User: The target is a DUF559 domain-containing protein from the Microgenomates group.

Target sequence: MMDNLTRKQRSYNMSRIKSTGTKLEEKFFKLLDDNNISYTKYPKIYGKPDCQIGKNLLIFIDSDFWHGWRFSLWRDRLPKKYWADKIAGNIKRDSVKFLKLRKQGCKVVRIWEHNLKHPAKVVLKLRGVSSDLPI

Starting nanobody, numbered sequentially: QVQLVESGGGLVQPGGSLRLSCAASRSFSSDTLLGWYRQAPGKERESVASHFGDSETNYADSVKGRFTISRDNAKNTVYLQMNSLKPEDTAVYYCTTVDFDREEDSWGQGTQVTVSS

Computed backbone of the complex, before any changes:
């Protein structure tokens, strides 16, 4: 029973969760804006990329923790199996998703949460993948 | 490498409480996985608690409801509050971190907890 929470409280709780992920994405969008790179936020494309640049460059902004950056090195830090299985599932879904998009001719770039601490390096990476990026 | 120093271990009677502290040599970033392991004699290490982000916590079933992991960023310290202690909680307890921003993981040297009559 959902029954300790009102509809408004449940909506508020989900809004706060989205706001956390949105902060990473907003940091990335500001970086693109500051570098005069045109993009589409949240294009309606298989895999729900966070960003599209040009015709075929798709960007995913992913949490280090929830998407398992180097997960084999820290998997055993998680006491409960279901969290480890959830993260492993995300990794597998990401792999399948990226492969499918790449087979469709898309360039797929993942930007990890910690990568955003090095914004110039992120911009260099994006420019190296696409010669169509505006200067 | 961050240095991690545990303290607060000791001898306690069953049903008692202890608070472990893990002092870090530098601040924890918001993108850091914090944790506590333990190793009892003749057993493998096991993770008992982890903390990530603002409030994501995870506990082994054997300690859930009795142990609480927390952090104090101003003091660069991770805590493990251990209540209703049992003899099977007897172990060396280790503080661990994975700092995603620095691509670095670390362990402390451990602190002994003994639960005995």
């Amino acid at each position: 029973m959902m029954d300790n929470l009102t509809r408004k409280q449940r909506s508020y709780n989900m809004s706060r969760i989205k706001s956390t992920g949105t902060k990473l994405e907003e940091k990335f969008f500001k970086l693109l804006d500051d570098n005069n790179i045109s993009y589409t936020k949240y294009p309606k494309i298989y895999g729900k990329p966070d960003c599209q640049i040009g015709k075929n460059l798709l960007i995913f902004i992913d949490s280090d923790f929830w998407h398992g950056w180097r997960f084999s090195l820290w998997r055993d830090r998680l006491p409960k199996k279901y969290w480890a299985d959830k993260i492993a599932g995300n990794i597998k879904r990401d792999s399948v998703k990226f492969l499918k998009l790449r087979k469709q001719g898309c360039k797929v770039v993942r930007i990890w949460e910690h990568n955003l601490k090095h914004p110039a390096k992120v911009v260099l990476k994006l420019r190296g993948v696409s010669s169509d990026l505006p200067i | 490498q961050v240095q991690l120093v545990e303290s607060g271990g000791g001898l306690v009677q069953p049903g008692g409480s202890l608070r472990l502290s893990c002092a870090a040599s530098r601040s924890f970033s918001s993108d850091t996985l914090l944790g506590w392991y333990r190793q009892a004699p003749g057993k493998e290490r096991e993770s008992v608690a982890s903390h990530f982000g603002d409030s994501e916590t995870n506990y082994a079933d054997s300690v859930k409801g009795r142990f609480t992991i927390s952090r104090d960023n101003a003091k660069n310290t991770v805590y493990l509050q251990m209540n209703s202690l049992k003899p099977e909680d007897t172990a060396v307890y280790y503080c661990t971190t994975v700092d995603f921003d620095r691509e670095e993981d670390s362990w402390g040297q451990g602190t002994q907890v003994t639960v005995s009559s």

Model: All structures and binding effects here come from prediction, not measurement.

User: The first trial is F52L, in the binder's CDR2, where F52 rests against the target's F65. Would it be expected to raise or lower binding?

Model: Lower it, most likely. L52 still reaches F65, but leucine probably offers that aromatic ring a poorer surface than phenylalanine does. The starting design stays as the reference.

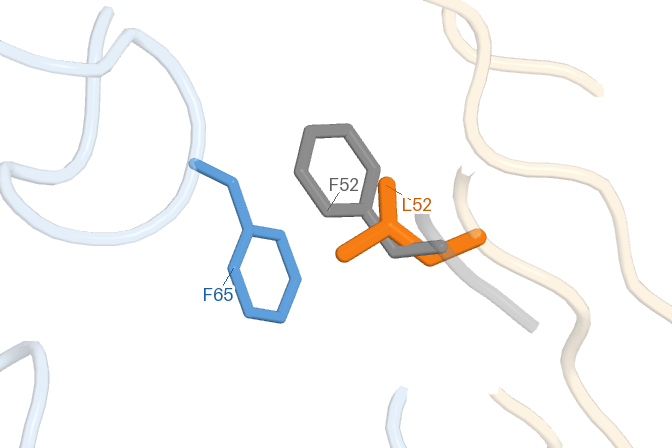
F52L beside the target's F65, with the old side chain gray, the new one orange and target residues blue. Only one of the repeated predictions is pictured each time, with dashes for its possible hydrogen bonds; the text goes by what most predictions agree on, which may be fewer bonds.

User: In CDR1, the binder's L33 sits against the target's F65, W74 and L78. Is L33P worth pursuing for binding?

Model: No, it is predicted to bind far worse, with no reliable placement on the target. Proline has less reach into this hydrophobic patch, and its rigid backbone may also distort the loop.

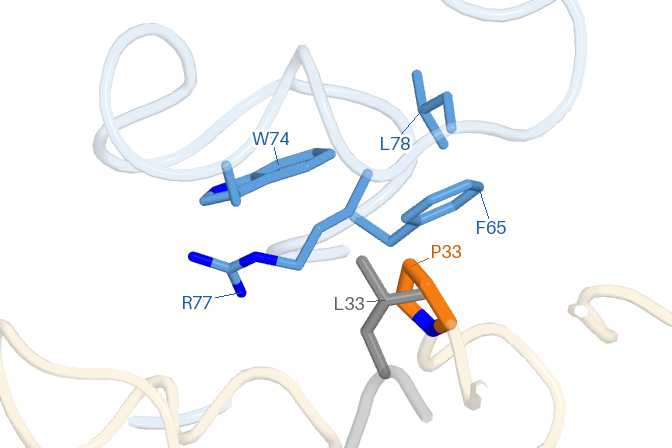
L33P with the target's F65, W74, R77 and L78.

User: The binder's T96, at the start of CDR3, only grazes the target's R77. If we swap in T96V, does it hold on any differently?

Model: Yes, it largely loses its predicted hold, and no convincing complex emerges. Valine is about the size of threonine, so the missing hydroxyl may matter, though such a marginal contact explains little.

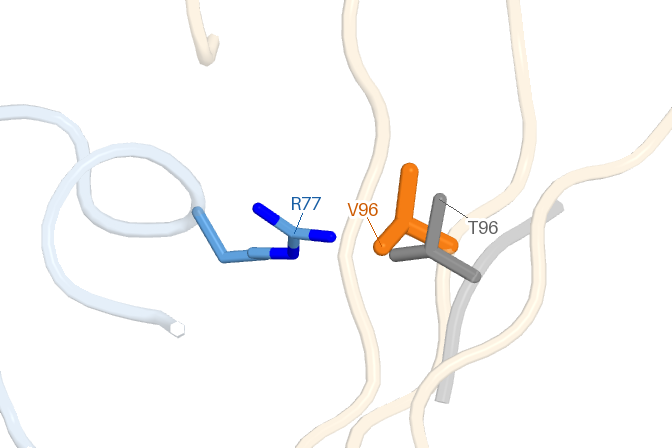
T96V near the target's R77.

User: In CDR3, the binder's F100 nestles among the target's D64, F65, W69 and W74. In the model, does F100L tighten or loosen the complex?

Model: It loosens the modelled complex. The binder shifts, and L100 meets the target's W69, L73 and W74, with a backbone hydrogen bond to R70. It leaves D64 and F65, while the binder's D31 also pulls away from the target's D64 and E113. Leucine apparently cannot fill the site as the flat ring does.

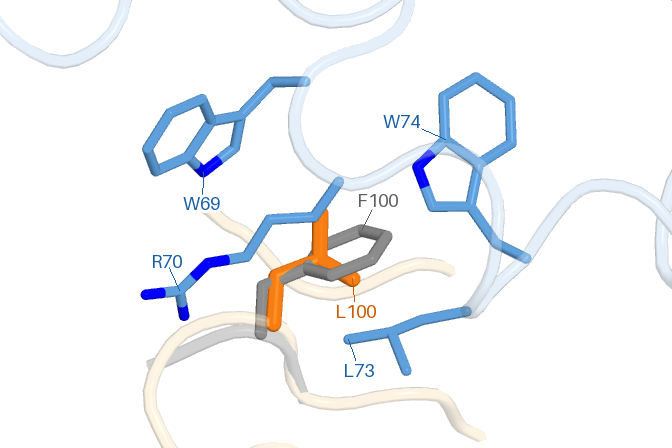
F100L with the target's W69, R70, L73 and W74, the old binder overlaid on the new pose.

User: Back at the binder's T96, on the fringe of the target's R77, does T96K strengthen or weaken the complex?

Model: It weakens it greatly in the prediction, leaving no trustworthy pose. A long, positive lysine could both crowd this spot and repel the arginine.

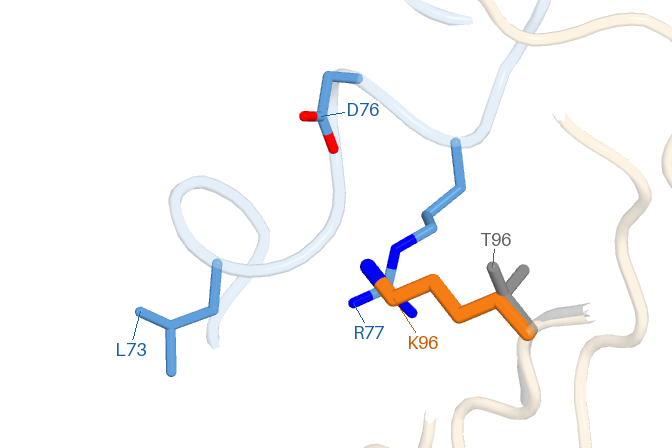
T96K overlaid on the earlier pose, near the target's L73, D76 and R77.

User: F100H changes the binder's ring that touches the target's D64, F65, W69 and W74. Which way does binding move?

Model: Sharply downward, by prediction, and the binder finds no dependable position. Histidine is aromatic but smaller and more polar, which probably suits these hydrophobic neighbors poorly.

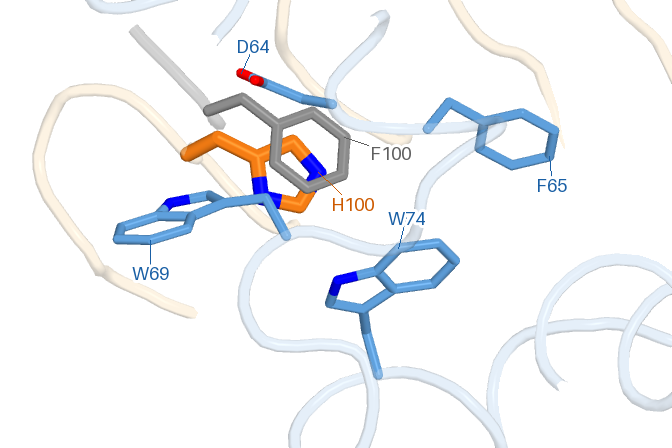
F100H among the target's D64, F65, W69 and W74.

User: In CDR2, the binder's N58 touches the target's P79, K80 and W83 and hydrogen bonds to the K80 backbone. Would N58R be expected to raise or lower binding?

Model: Lower it, most likely by a lot. Its pose is too uncertain to read contacts from. Arginine may be too long to keep that hydrogen bond, and it brings positive charge toward the target's K80.

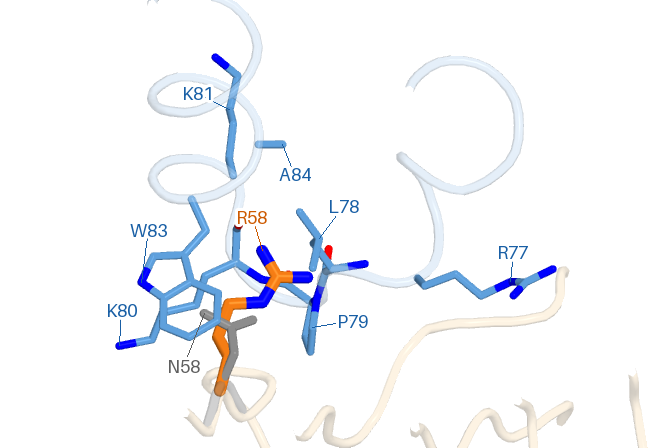
N58R overlaid on the earlier pose, near the target's P79, K80 and W83.

User: Is F100T worth pursuing, given the binder's F100 contacts with the target's D64, F65, W69 and W74?

Model: No, predicted binding is far worse, without a credible bound arrangement. Short, polar threonine presumably leaves much of the site empty. Hydrophobic leucine at least keeps a pose, so both bulk and nonpolar character seem to count.

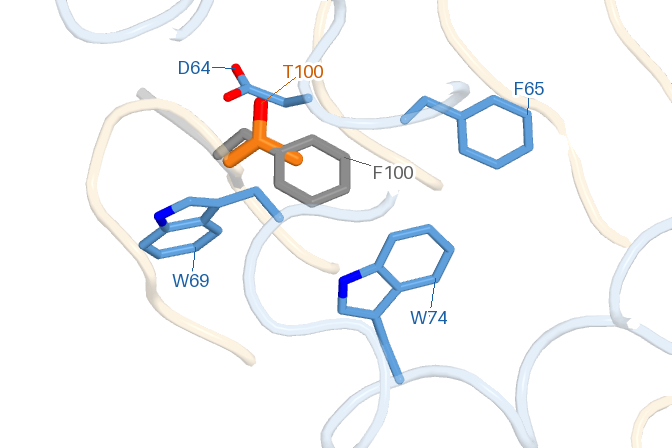
F100T with the target's D64, F65, W69 and W74.

User: If we swap in T96S, where the binder's threonine brushes the target's R77, does the hold change?

Model: Yes, it is predicted to hold on better, and T96S joins the reference. S96 still only skims R77, and the binder's framework Y37 actually loses its hydrogen bonds and packing with the target's D76, so the contacts do not explain the gain. Taken with valine and lysine, the result suggests a preference for a small side chain with a hydroxyl.

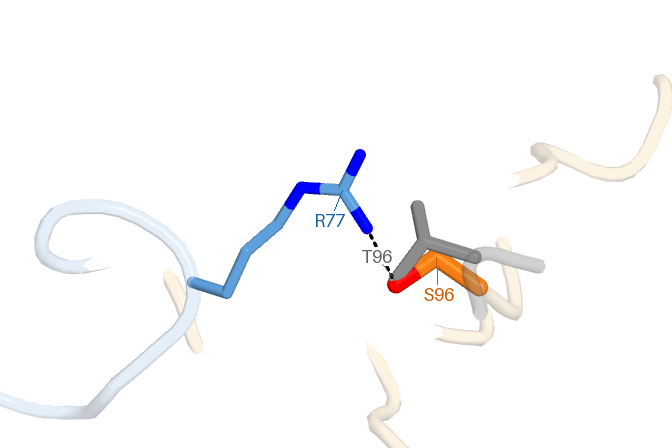
T96S beside the target's R77.

User: In CDR1, the binder's D31 lies against the target's D64 and E113, all of them negatively charged. In the model, does D31S tighten or loosen the complex?

Model: It loosens the modelled complex, so D31 stays. S31 hydrogen bonds to the target's E113 but no longer touches D64. Relieving the repulsion is apparently not enough, perhaps because serine is too short to span both acids.

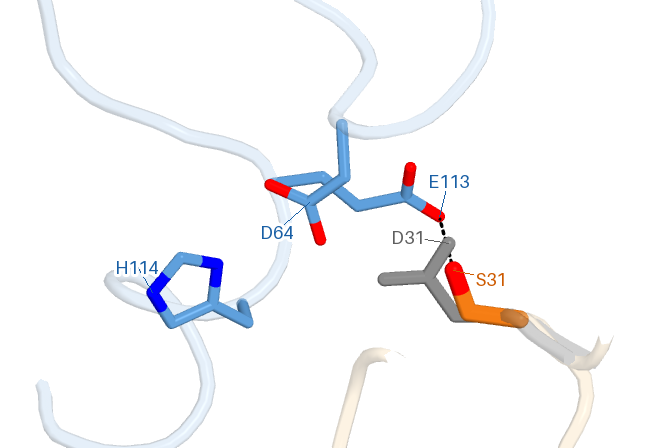
D31S near the target's D64, E113 and H114.

User: Now F100H is tried with S96 in place. The binder's F100 still contacts the target's D64, F65, W69 and W74. Does the mutation strengthen or weaken this complex?

Model: It weakens the predicted complex severely, again with no reliable pose. S96 does not appear to make a polar ring any more acceptable here.

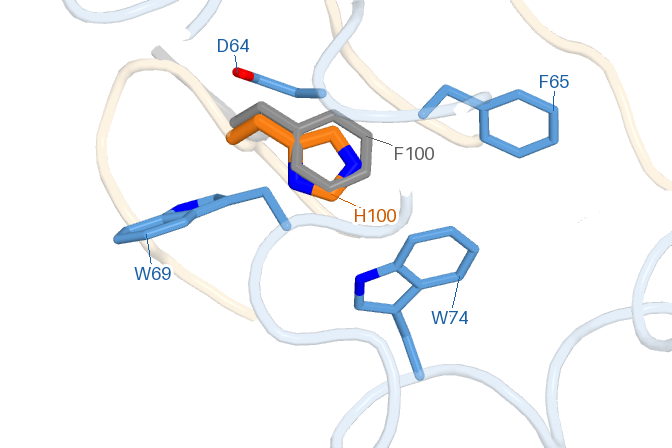
F100H in the S96 design, with the target's D64, F65, W69 and W74.

User: In CDR2, the binder's E56 leans on the target's W66 and W83. For E56Y, which way does binding move?

Model: Upward: predicted binding improves, and Y56 enters the reference. It keeps both tryptophans and adds the target's F65 and L78, so a broad ring probably suits this hydrophobic surface better than a carboxylate. The binder's D61 also gains a salt bridge to the target's K80, and its L33 reaches R77, although its S50 and F52 give up the target's W83.

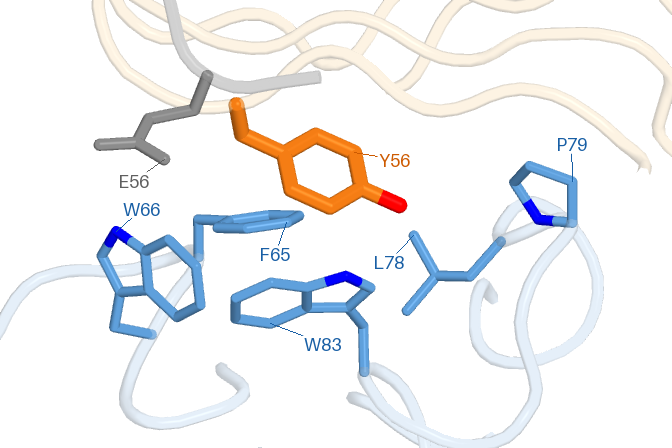
E56Y with the target's F65, W66, L78, P79 and W83.

User: The binder's Y56 now covers the target's F65, W66, L78 and W83. Would Y56M be expected to raise or lower binding?

Model: Lower it, most likely by a wide margin. M56 keeps the target's tryptophans and touches N13 but loses F65 and L78. The salt bridge from the binder's D61 to the target's K80 goes too. A flexible hydrophobic chain seems a poor substitute for the ring.

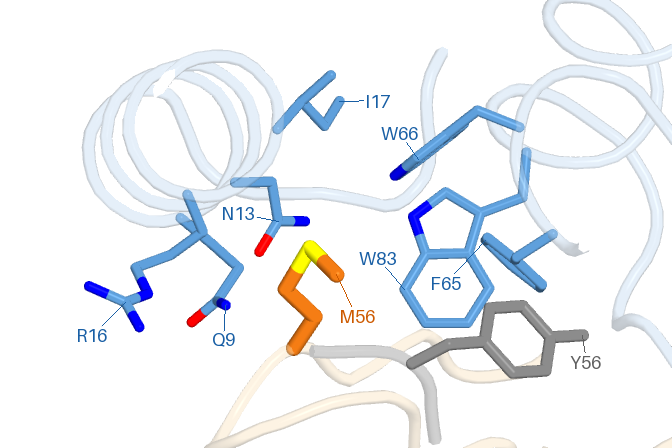
Y56M with the target's N13, F65, W66 and W83.

User: Also in CDR2, the binder's S50 makes only glancing contact with the target's R77, L78 and P79. Is S50H worth pursuing?

Model: No, it is expected to bind far worse. H50 does press against the target's L78 and P79, but the binder's S47 loses its hydrogen bond to the target's R77 backbone, its L33 loses R77, and its Y56 loses L78. The added bulk probably displaces useful neighbors, and new contacts from CDR3 to the target's R77 do not compensate.

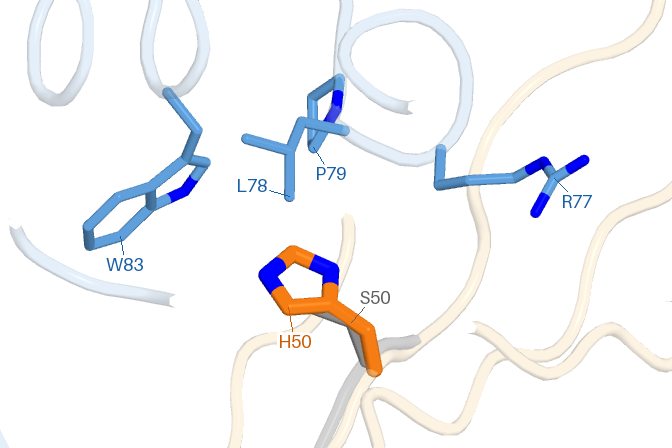
S50H with the target's R77, L78, P79 and W83, the old binder overlaid on the new pose.

User: If we swap in Y56K, replacing the binder's ring against the target's F65, W66, L78 and W83, does it hold on any differently?

Model: Yes, its predicted hold is much weaker. K56 retains only the target's W66 and W83, and the binder's D61 again loses its salt bridge. Glutamate, methionine and lysine all miss the target's F65 and L78, which suggests that shape matters more than charge here.

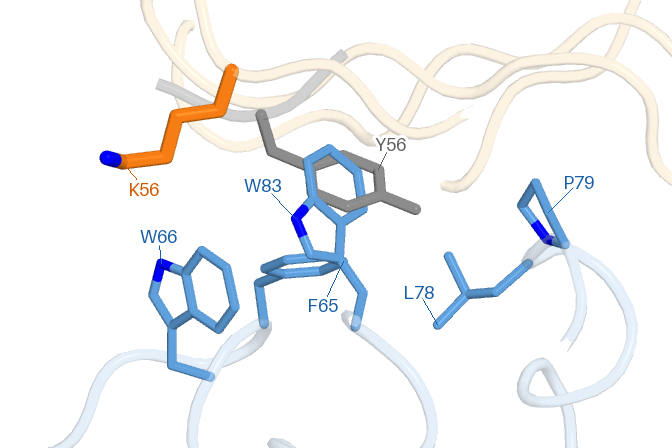
Y56K with the target's F65, W66, L78, P79 and W83.

User: The binder's D31 still faces like charges at the target's D64 and E113. In the model, does D31N tighten or loosen the complex?

Model: It tightens the modelled complex, and N31 is carried into the reference. It hydrogen bonds to the target's D64 while staying against E113. Asparagine plausibly removes the repulsion while keeping the reach that serine lacks. Elsewhere the binder's S55 gains contact with the target's R16, and its E103 meets the target's H114 but loses a salt bridge to R70.

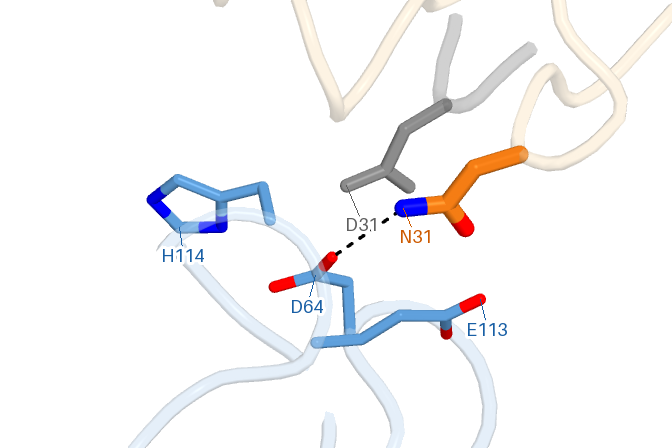
D31N near the target's D64, E113 and H114.

User: With the binder's N31 hydrogen bonded to the target's D64 and touching E113, does N31K strengthen or weaken the complex?

Model: It weakens it, according to the prediction. K31 forms a salt bridge with the target's E113 but gives up the bond to D64. The binder's S55, Y56 and V98 also lose the target's R16, W66 and R77, respectively. Opposite charge seems not to make up for a poorer fit.

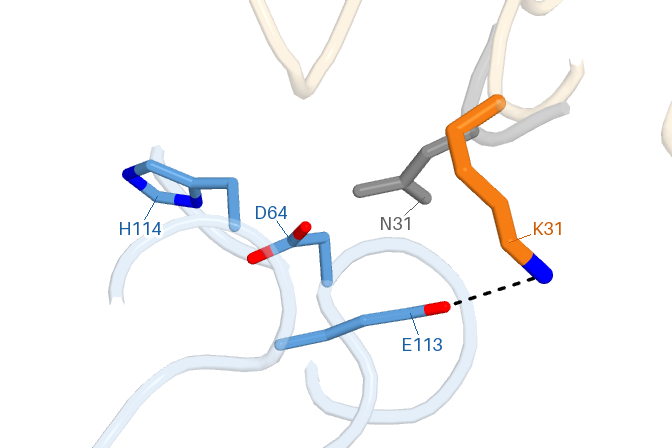
N31K near the target's D64, E113 and H114.

User: The binder's L33 now touches the target's F65, W74, R77 and L78. For L33M, which way does binding move?

Model: In neither direction: predicted binding is about the same, so the reference keeps L33. M33 retains those contacts except L78, and the binder's V98 slips off the target's R77. Unlike proline, methionine probably supplies enough hydrophobic surface without straining the loop.

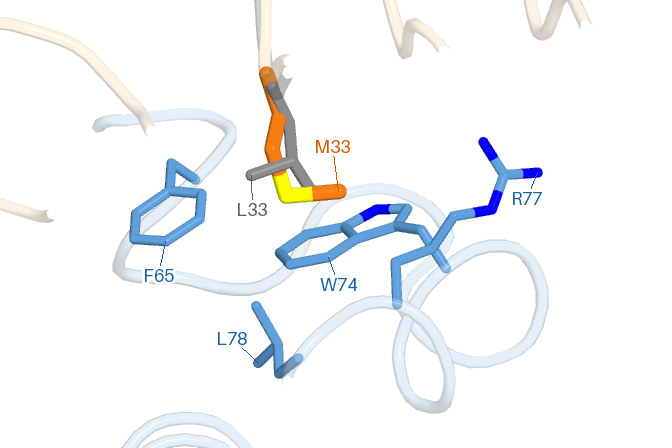
L33M with the target's F65, W74, R77 and L78.

User: Which design is best overall?

Model: The one carrying T96S, E56Y and D31N. It has a confidently modelled interface and is predicted to bind far better than the start.

Final sequence: QVQLVESGGGLVQPGGSLRLSCAASRSFSSNTLLGWYRQAPGKERESVASHFGDSYTNYADSVKGRFTISRDNAKNTVYLQMNSLKPEDTAVYYCSTVDFDREEDSWGQGTQVTVSS

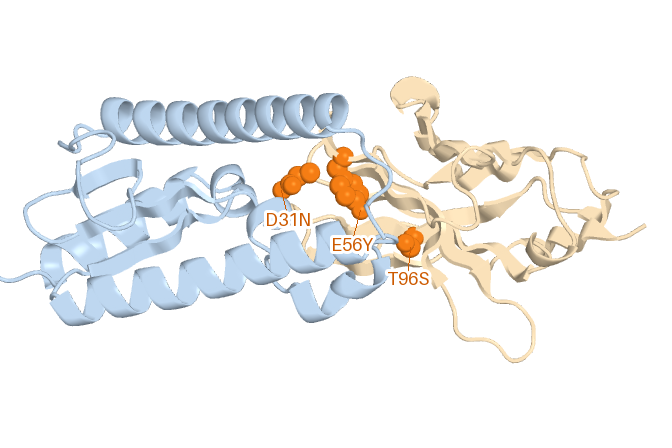
The final complex, with the target pale blue, the binder pale orange and the side chains at 31, 56 and 96 as orange spheres.

User: What does this target want from a binder?

Model: The predictions favor aromatic and hydrophobic side chains around the target's F65. The binder's F100 fills the site by the target's W69 and W74, its Y56 spans F65, W66, L78 and W83, and its F52 adds another ring against F65. Every nonaromatic replacement at these positions fares worse, as does histidine at 100. Binder position 33 takes leucine or methionine, but not proline.

Beside the target's D64 and E113, the predictions favor neutral asparagine at binder position 31 over aspartate, serine or lysine. Near the target's R77 to K80, they favor compact polar residues: serine at binder positions 50 and 96, and asparagine at 58. Avoid histidine at 50, arginine at 58, and valine or lysine at 96.

The modelled interface also includes hydrogen bonds from the binder's framework Y37 and S47 to the target's R77 backbone. Salt bridges link the binder's D54, D61, D101 and D105 to the target's R16, K80, K117 and R77, respectively. No trial mutates these positions, so their individual importance is untested.